The target is an N-acetyltransferase from Georgenia yuyongxinii.

Target sequence: MDMVVRQAEEQFEAWVESRYAGRTQFIDDGGRRIFFHTEVAPEFGGQGVAQRLVGGALAQTWAAGLRVVPVCPFVRGYLTRHPELDGTVEAVTRETWHLVRDLLPPEERAAGMPVVEPT

Starting antibody Fv, with heavy and light chains each numbered sequentially: VH: DVQLQESGPGLVKPSQSLSLTCSVTGYSTTNRYILNWIRQFPGNKLEWMGYIISDGSTKYNPSLKNRVSITRDTSKNQFFLKLNSVTAEDTARYYCTRLEKDSEYWGQGTLVTVSA VL: DIVMTQSQKFMSTSVGDRVSITCKASQNINKMLAWYQQKPGQSPKLLIYSAYKRATGVPDRFTGSGSGTDFTLTINNMKSEDLADYFCQQDNDLPYTFGAGTKLELK

Folding the sequences together gives this model.
């Protein structure tokens, strides 16, 4: 079963055997790519589509010389699970949050801006 | 660096419209922006009036009951506030602000007095 | 609308003191809380955003803390230039709302 991750206008798409399986959405600004939403089509749930989609999208983003801003919770989780990845990641700021907040699903908006914890 | 300057008439008669301009100059590292209008009443109370984002979308404070509109002229790097049907309660210092990554730029504000 | 309450309108302090200004939100605002300083004749100036992050150029004697509904701005080693009005503001929900302010005064 072959899956392809391709870039479209302001999103990466996952396709499995010519069927749409999911997307991860972004906006670009100033050399940064702000990922704000990831979804998988219901019939492809539980098959690792979101993992492969985000992995491919990040790889292509870094290959293009862009920095990643992970507003999307799935992208943040992916980065946490893959600390071996060495691409540039920037923290979510007040400005980047407010640029995309109205595009987020209501539950993600209500959870608030991701916290960068000082240690 | 970005600089903001508000301008417009300082005196407006009740029931008329208040119109202000925010002129943006200087250098920004990004093309996307969030520009707010905020006013400060006598007694120092601050009220967020609304914003316009670089994609042209706007949000307004419902307390203004659809009296407010925010527009822009991107060719002149100017932003506009219009407030209709003003009363003495709209007397305030009006600010435009621009949200940045680790900062926020404010104009000096312009005083608008609503009086007969 | 989310109501932001600064229960102390005035606070008396001395140079060198540690000062804490409080702000309470009427509902959970996560960490979406900013602090502004305003001196007479000047525009408000952003000090703290996201409850704890200092804006560019803000001295480290200013610290913010809190989450949910209860927030604090702390000024360590109070200086005379820190005499001002201080406002909290939430940017969690529209409309964004401000506290009524706290004025720091010398004893």
């Amino acid at each position: 079963m072959d899956m392809v991750v391709r870039q479209a206008e302001e999103q990466f798409e996952a396709w499995v055997e010519s069927r749409y399986a999911g997307r991860t959405q972004f906006i670009d600004d100033g050399g940064r790519r702000i990922f704000f939403h990831t979804e998988v089509a219901p019939e492809f749930g539980g098959q690792g589509v979101a993992q492969r989609l985000v992995g491919g999208a990040l790889a292509q983003t870094w290959a293009a010389g862009l920095r990643v801003v992970p507003v999307c919770p799935f992208v943040r989780g992916y980065l946490t699970r893959h600390p071996e990845l060495d691409g540039t990641v920037e923290a979510v700021t007040r400005e980047t949050w407010h640029l995309v907040r109205d595009l987020l699903p209501p539950e993600e908006r209500a959870a608030g801006m991701p916290v960068v914890e000082p240690t | 660096d970005v600089q903001l300057q508000e301008s417009g008439p300082g005196l407006v008669k009740p029931s008329q419209s208040l119109s202000l301009t925010c002129s943006v100059t200087g250098y920004s590292t990004t093309n996307r922006y969030i520009l707010n209008w905020i006013r400060q009443f006598p007694g120092n109370k601050l009220e967020w009036m609304g914003y316009i984002i670089s994609d042209g979308s706007t949000k307004y404070n419902p307390s203004l009951k659809n009296r407010v509109s925010i527009t822009r002229d991107t060719s002149k790097n100017q932003f506009f506030l219009k407030l209709n049907s003003v009363t003495a309660e709209d007397t305030a210092r009006y600010y435009c602000t621009r949200l940045e990554k680790d900062s926020e730029y404010w104009g000096q504000g312009t005083l608008v007095t609503v009086s007969a | 609308d989310i109501v932001m309450t600064q229960s102390q309108k005035f606070m008396s302090t001395s140079v060198g003191d540690r000062v804490s200004i409080t702000c309470k939100a009427s509902q959970n605002i996560n960490k979406m809380l900013a602090w502004y300083q305003q001196k007479p004749g000047q525009s408000p100036k952003l000090l703290i955003y996201s409850a704890y992050k200092r804006a560019t150029g803000v001295p480290d004697r200013f610290t913010g803390s809190g989450s949910g509904t209860d927030f604090t701005l702390t000024i360590n080693n109070m200086k005379s230039e820190d005499l001002a009005d201080y406002f909290c503001q939430q940017d969690n929900d529209l409309p964004y709302t401000f506290g009524a302010g706290t004025k720091l005064e010398l004893k």

All structures, and all judgments of whether binding rises, falls or holds, are computed rather than measured.

The first trial makes the replacement heavy K101F in CDR-H3, and predicted binding is greatly reduced. The lysine forms a salt bridge with target E90 and rests against target T93. Phenylalanine cannot pair with a carboxylate, which may be why the variant has no reliable modelled pose.

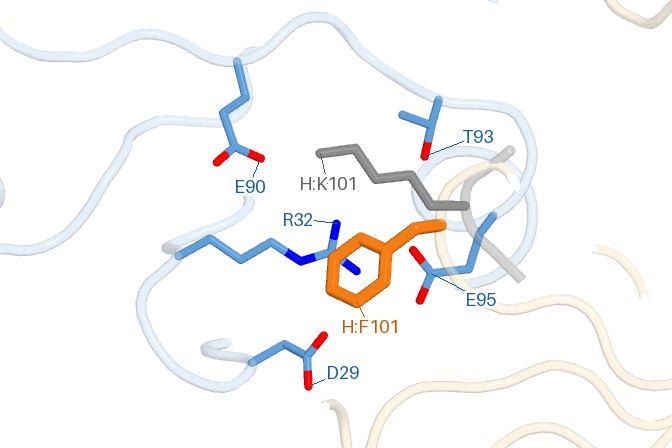
Heavy K101F, with the old side chain in gray, the new in orange, and target D29, R32, E90, T93 and E95 in blue. The close-ups each come from a single predicted structure, whose polar contacts are dashed; the text follows the consensus of the predictions, so the two can differ.

Heavy T29N, in CDR-H1, is computed to be strongly unfavorable. The threonine only grazes target G30, and the variant cannot be placed with confidence, so the contacts do not explain the loss.

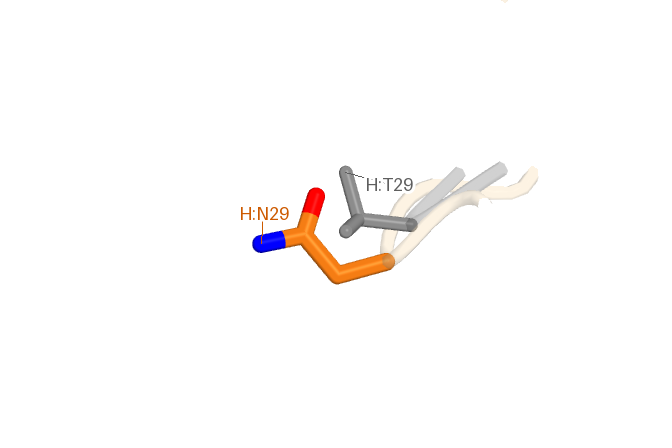
Heavy T29N, with no target residue near enough to draw.

Combining heavy Y51G with light S50P, D91N and N92D gives much weaker predicted binding. In the parent, still the starting design, light D91 forms a salt bridge with target R94 and a hydrogen bond with H98. Heavy Y51 hydrogen-bonds to target D102, the light N92 backbone bonds to target R101, and light S50 brushes target M113. Losing the charge beside target R94 may matter, but no dependable pose emerges and no replacement is isolated.

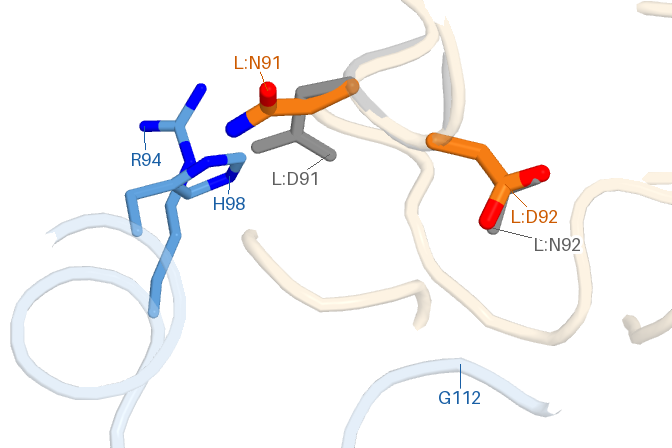
Light D91N and N92D laid onto the parent's pose, with target R94, H98 and G112.

With heavy R32H and light N30Y, Y49D and D91Y, the antibody is far less likely to bind, by the model. Heavy R32 in the parent pairs with target E10, bonds to the D28 backbone and lies against I27, D29 and L99. Light N30 bonds to the target A110 backbone, while light Y49 and D91 both engage target R94. Disrupting any of these could contribute, as the new pose is uncertain.

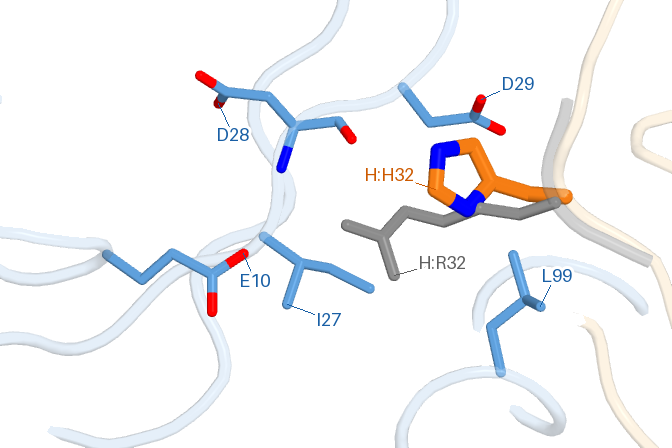
Heavy R32H laid onto the parent's pose, with target E10, I27, D28, D29 and L99.

Heavy I34V, in CDR-H1, is expected to be a much stronger binder and becomes the parent. Valine is one carbon smaller but packs against target H98 and L99, as isoleucine does. Elsewhere, heavy K101 loses its packing on target T93. These contacts offer no clear reason for so large a gain.

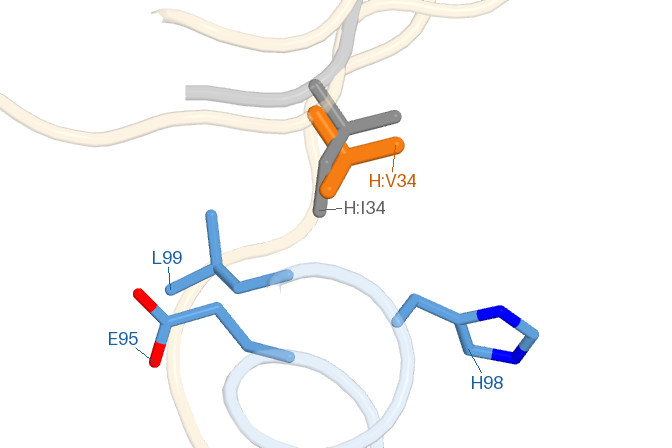
Heavy I34V, with target E95, H98 and L99.

The next trial combines heavy R32G and I53L with light Y52F and N92D, and predicted binding is sharply reduced. Glycine gives up the arginine's network, and light F52 loses the tyrosine's packing and hydrogen bonds along target V115 to P118. Heavy L53 makes no lasting contact where isoleucine made marginal ones, and light D92 no longer bonds to target R101. The pose shifts and heavy V34 leaves target H98 and L99, suggesting broad disruption.

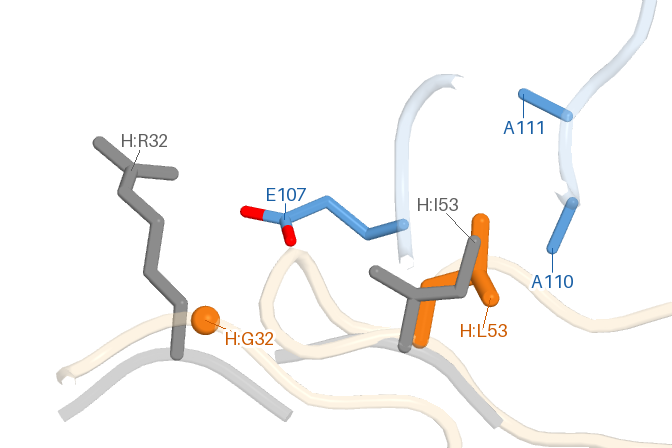
Heavy R32G and I53L, with the parent laid onto the new pose near target E107, A110 and A111.

Heavy R32K and E104Q together with light N30V and Y49W are computed to be highly unfavorable. In the parent, heavy E104 forms a salt bridge with target R94, and light Y49 lies against the same arginine. Glutamine removes that charge and tryptophan adds bulk, while lysine and valine offer less hydrogen bonding than heavy R32 and light N30. Without a trustworthy pose, these remain possible causes only.

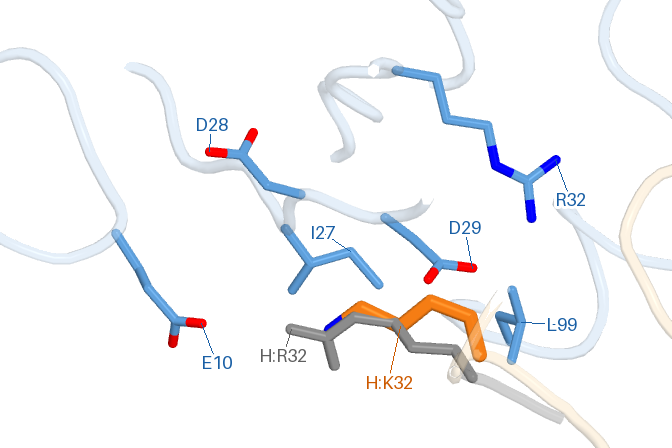
Heavy R32K laid onto the parent's pose, with target E10, I27, D28, D29, R32 and L99.

For heavy R32L and K101G with light S50E, predicted binding is weaker. Glycine removes a positive charge near target R67 and keeps a backbone hydrogen bond to E95. Light E50 trades the serine's contact with target V115 for packing on G112 and M113 and a bond to the M113 backbone. However, the pose shifts, heavy L32 touches target D29 and R32 without the arginine's polar bonds, and heavy V34 loses its packing. These losses may outweigh the gains.

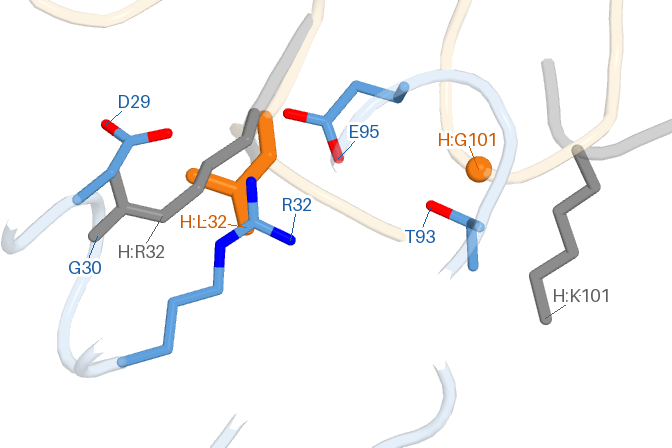
Heavy R32L and K101G, with the parent laid onto the new pose near target D29, G30, R32, T93 and E95.

Heavy L99V, in CDR-H3, is expected to be a far weaker binder. Leucine spans target R94, E95 and H98, whereas valine reaches only E95. Light Y96 also loses its hydrogen bond to target H98, although the light D91 backbone gains one to R101. The longer side chain appears necessary to cover this face of the helix.

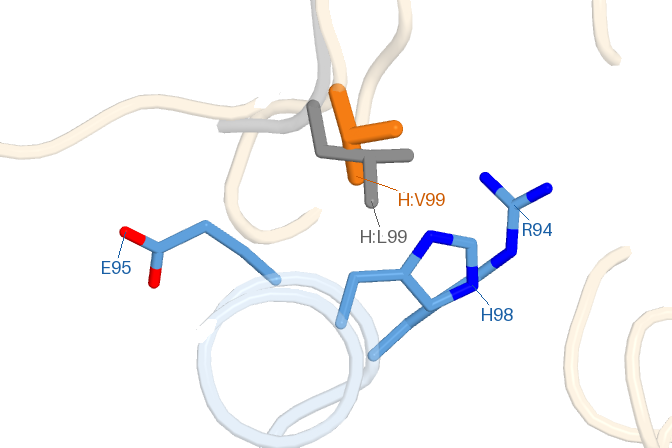
Heavy L99V, with target R94, E95 and H98.

Heavy R32L on its own reduces predicted binding. Leucine preserves the packing on target I27, D29 and L99 and the backbone bond to D29, and heavy T30 gains a hydrogen bond to target E95. The salt bridge to target E10 and the bond to D28 disappear, which suggests that arginine's charged tip matters in this pose.

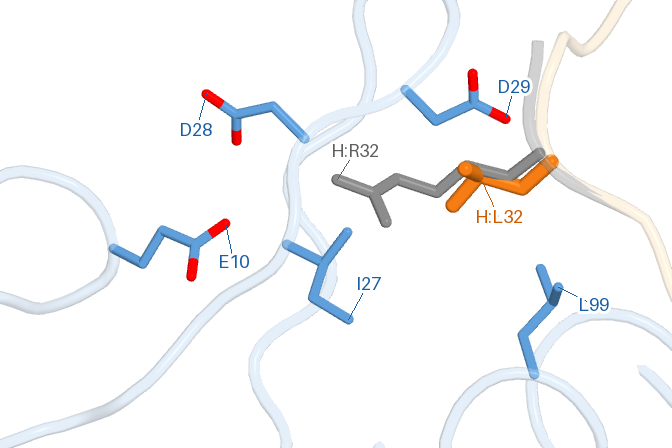
Heavy R32L, with target E10, I27, D28, D29 and L99.

A trial of heavy V34E and K101G with light D91E is computed to be favorable, and this variant becomes the parent. Heavy E34 adds a hydrogen bond to target H98 but gives up packing on target L99. Glycine again removes the charge near target R67 while bonding to E95. Light E91 retains target R94 and H98 and adds a backbone bond to R101. The pose shifts, taking heavy R32 away from target I27 and D28 into a salt bridge with D29, close to the like-charged target R32. No single replacement can be credited.

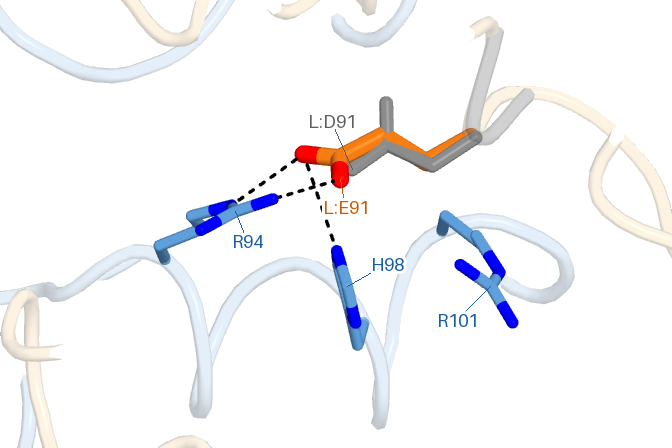
Light D91E, with the parent laid onto the new pose near target R94, H98 and R101.

Heavy R32T and G101A with light S50F and Y96L make binding less likely, by the model. Alanine adds contact with target T93, and phenylalanine settles against target R94, W97 and P114. Threonine, however, loses the salt bridge to target D29, and leucine loses the tyrosine's hydrogen bonds to target H98 and R101. The added packing apparently fails to compensate.

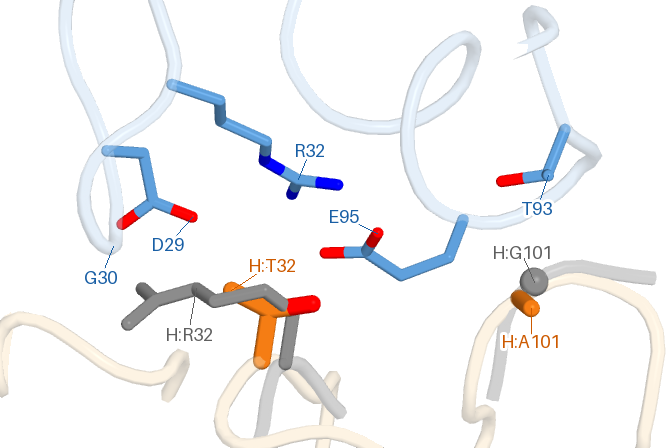
Heavy R32T and G101A, with target D29, G30, R32, T93 and E95.

Heavy Y51F, in CDR-H2, leaves predicted binding essentially unchanged, and the parent is kept. Either ring only skims target R101, so the hydroxyl seems dispensable in this pose. Heavy R32 loses its packing on target D29 at little apparent cost.

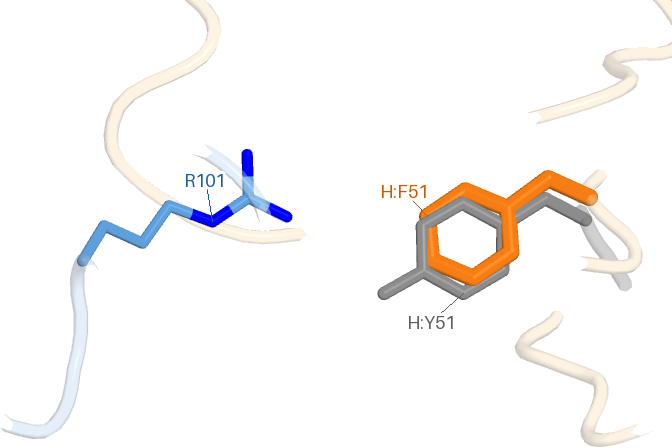
Heavy Y51F, with target R101.

With heavy R32L and L35V and light S50E and D93E, predicted binding is improved, and all are carried forward. Heavy L32 packs against target D29 and R32, shedding both the salt bridge and the like-charge contact. Light E50 turns a glancing touch on target M113 into packing on G112 and M113 and a bond to the M113 backbone. Light E93 loses the aspartate's salt bridge to target R109 but also its closeness to the acidic target D102. Heavy position 35 makes no persistent contact either way. Reduced repulsion may contribute, and the shifted pose could explain why heavy R32L is now tolerated, but the effects are not separated.

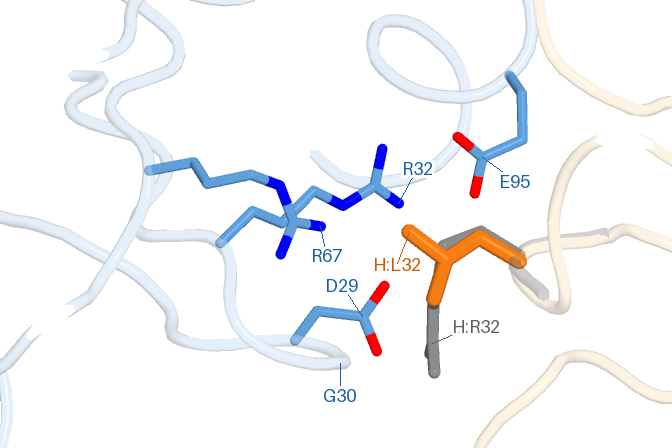
Heavy R32L, with target D29, G30, R32, R67 and E95.

The best design overall carries heavy R32L, I34E, L35V and K101G and light S50E, D91E and D93E. Its interface is modelled with confidence, and it is expected to be a much stronger binder than the start.

Final sequence: VH: DVQLQESGPGLVKPSQSLSLTCSVTGYSTTNLYEVNWIRQFPGNKLEWMGYIISDGSTKYNPSLKNRVSITRDTSKNQFFLKLNSVTAEDTARYYCTRLEGDSEYWGQGTLVTVSA VL: DIVMTQSQKFMSTSVGDRVSITCKASQNINKMLAWYQQKPGQSPKLLIYEAYKRATGVPDRFTGSGSGTDFTLTINNMKSEDLADYFCQQENELPYTFGAGTKLELK

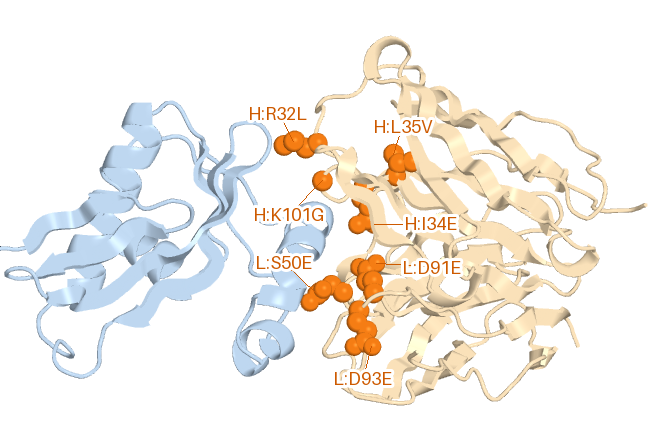
The final complex, with the target pale blue, the binder pale orange and side chains that differ from the start as orange spheres.

The predictions favor a binder built around the target helix bearing R94, E95, H98 and R101. Acidic heavy E104 and light E91 pair with target R94, supported by light Y36 and Y49. Heavy E34 and light Y96 hydrogen-bond to target H98, and heavy L99 supplies hydrophobic reach along the helix. At the edges, the favored combination has glycine at heavy 101 near target E95, leucine at heavy 32 against target D29 and R32, and glutamate at light 50 beside target M113, though these gain support only in combination and in the later pose. The predictions argue against shortening heavy L99, placing phenylalanine at heavy 101 or asparagine at heavy 29, and removing heavy R32 while it pairs with target E10. Less directly, they also disfavor neutralizing the acids around target R94.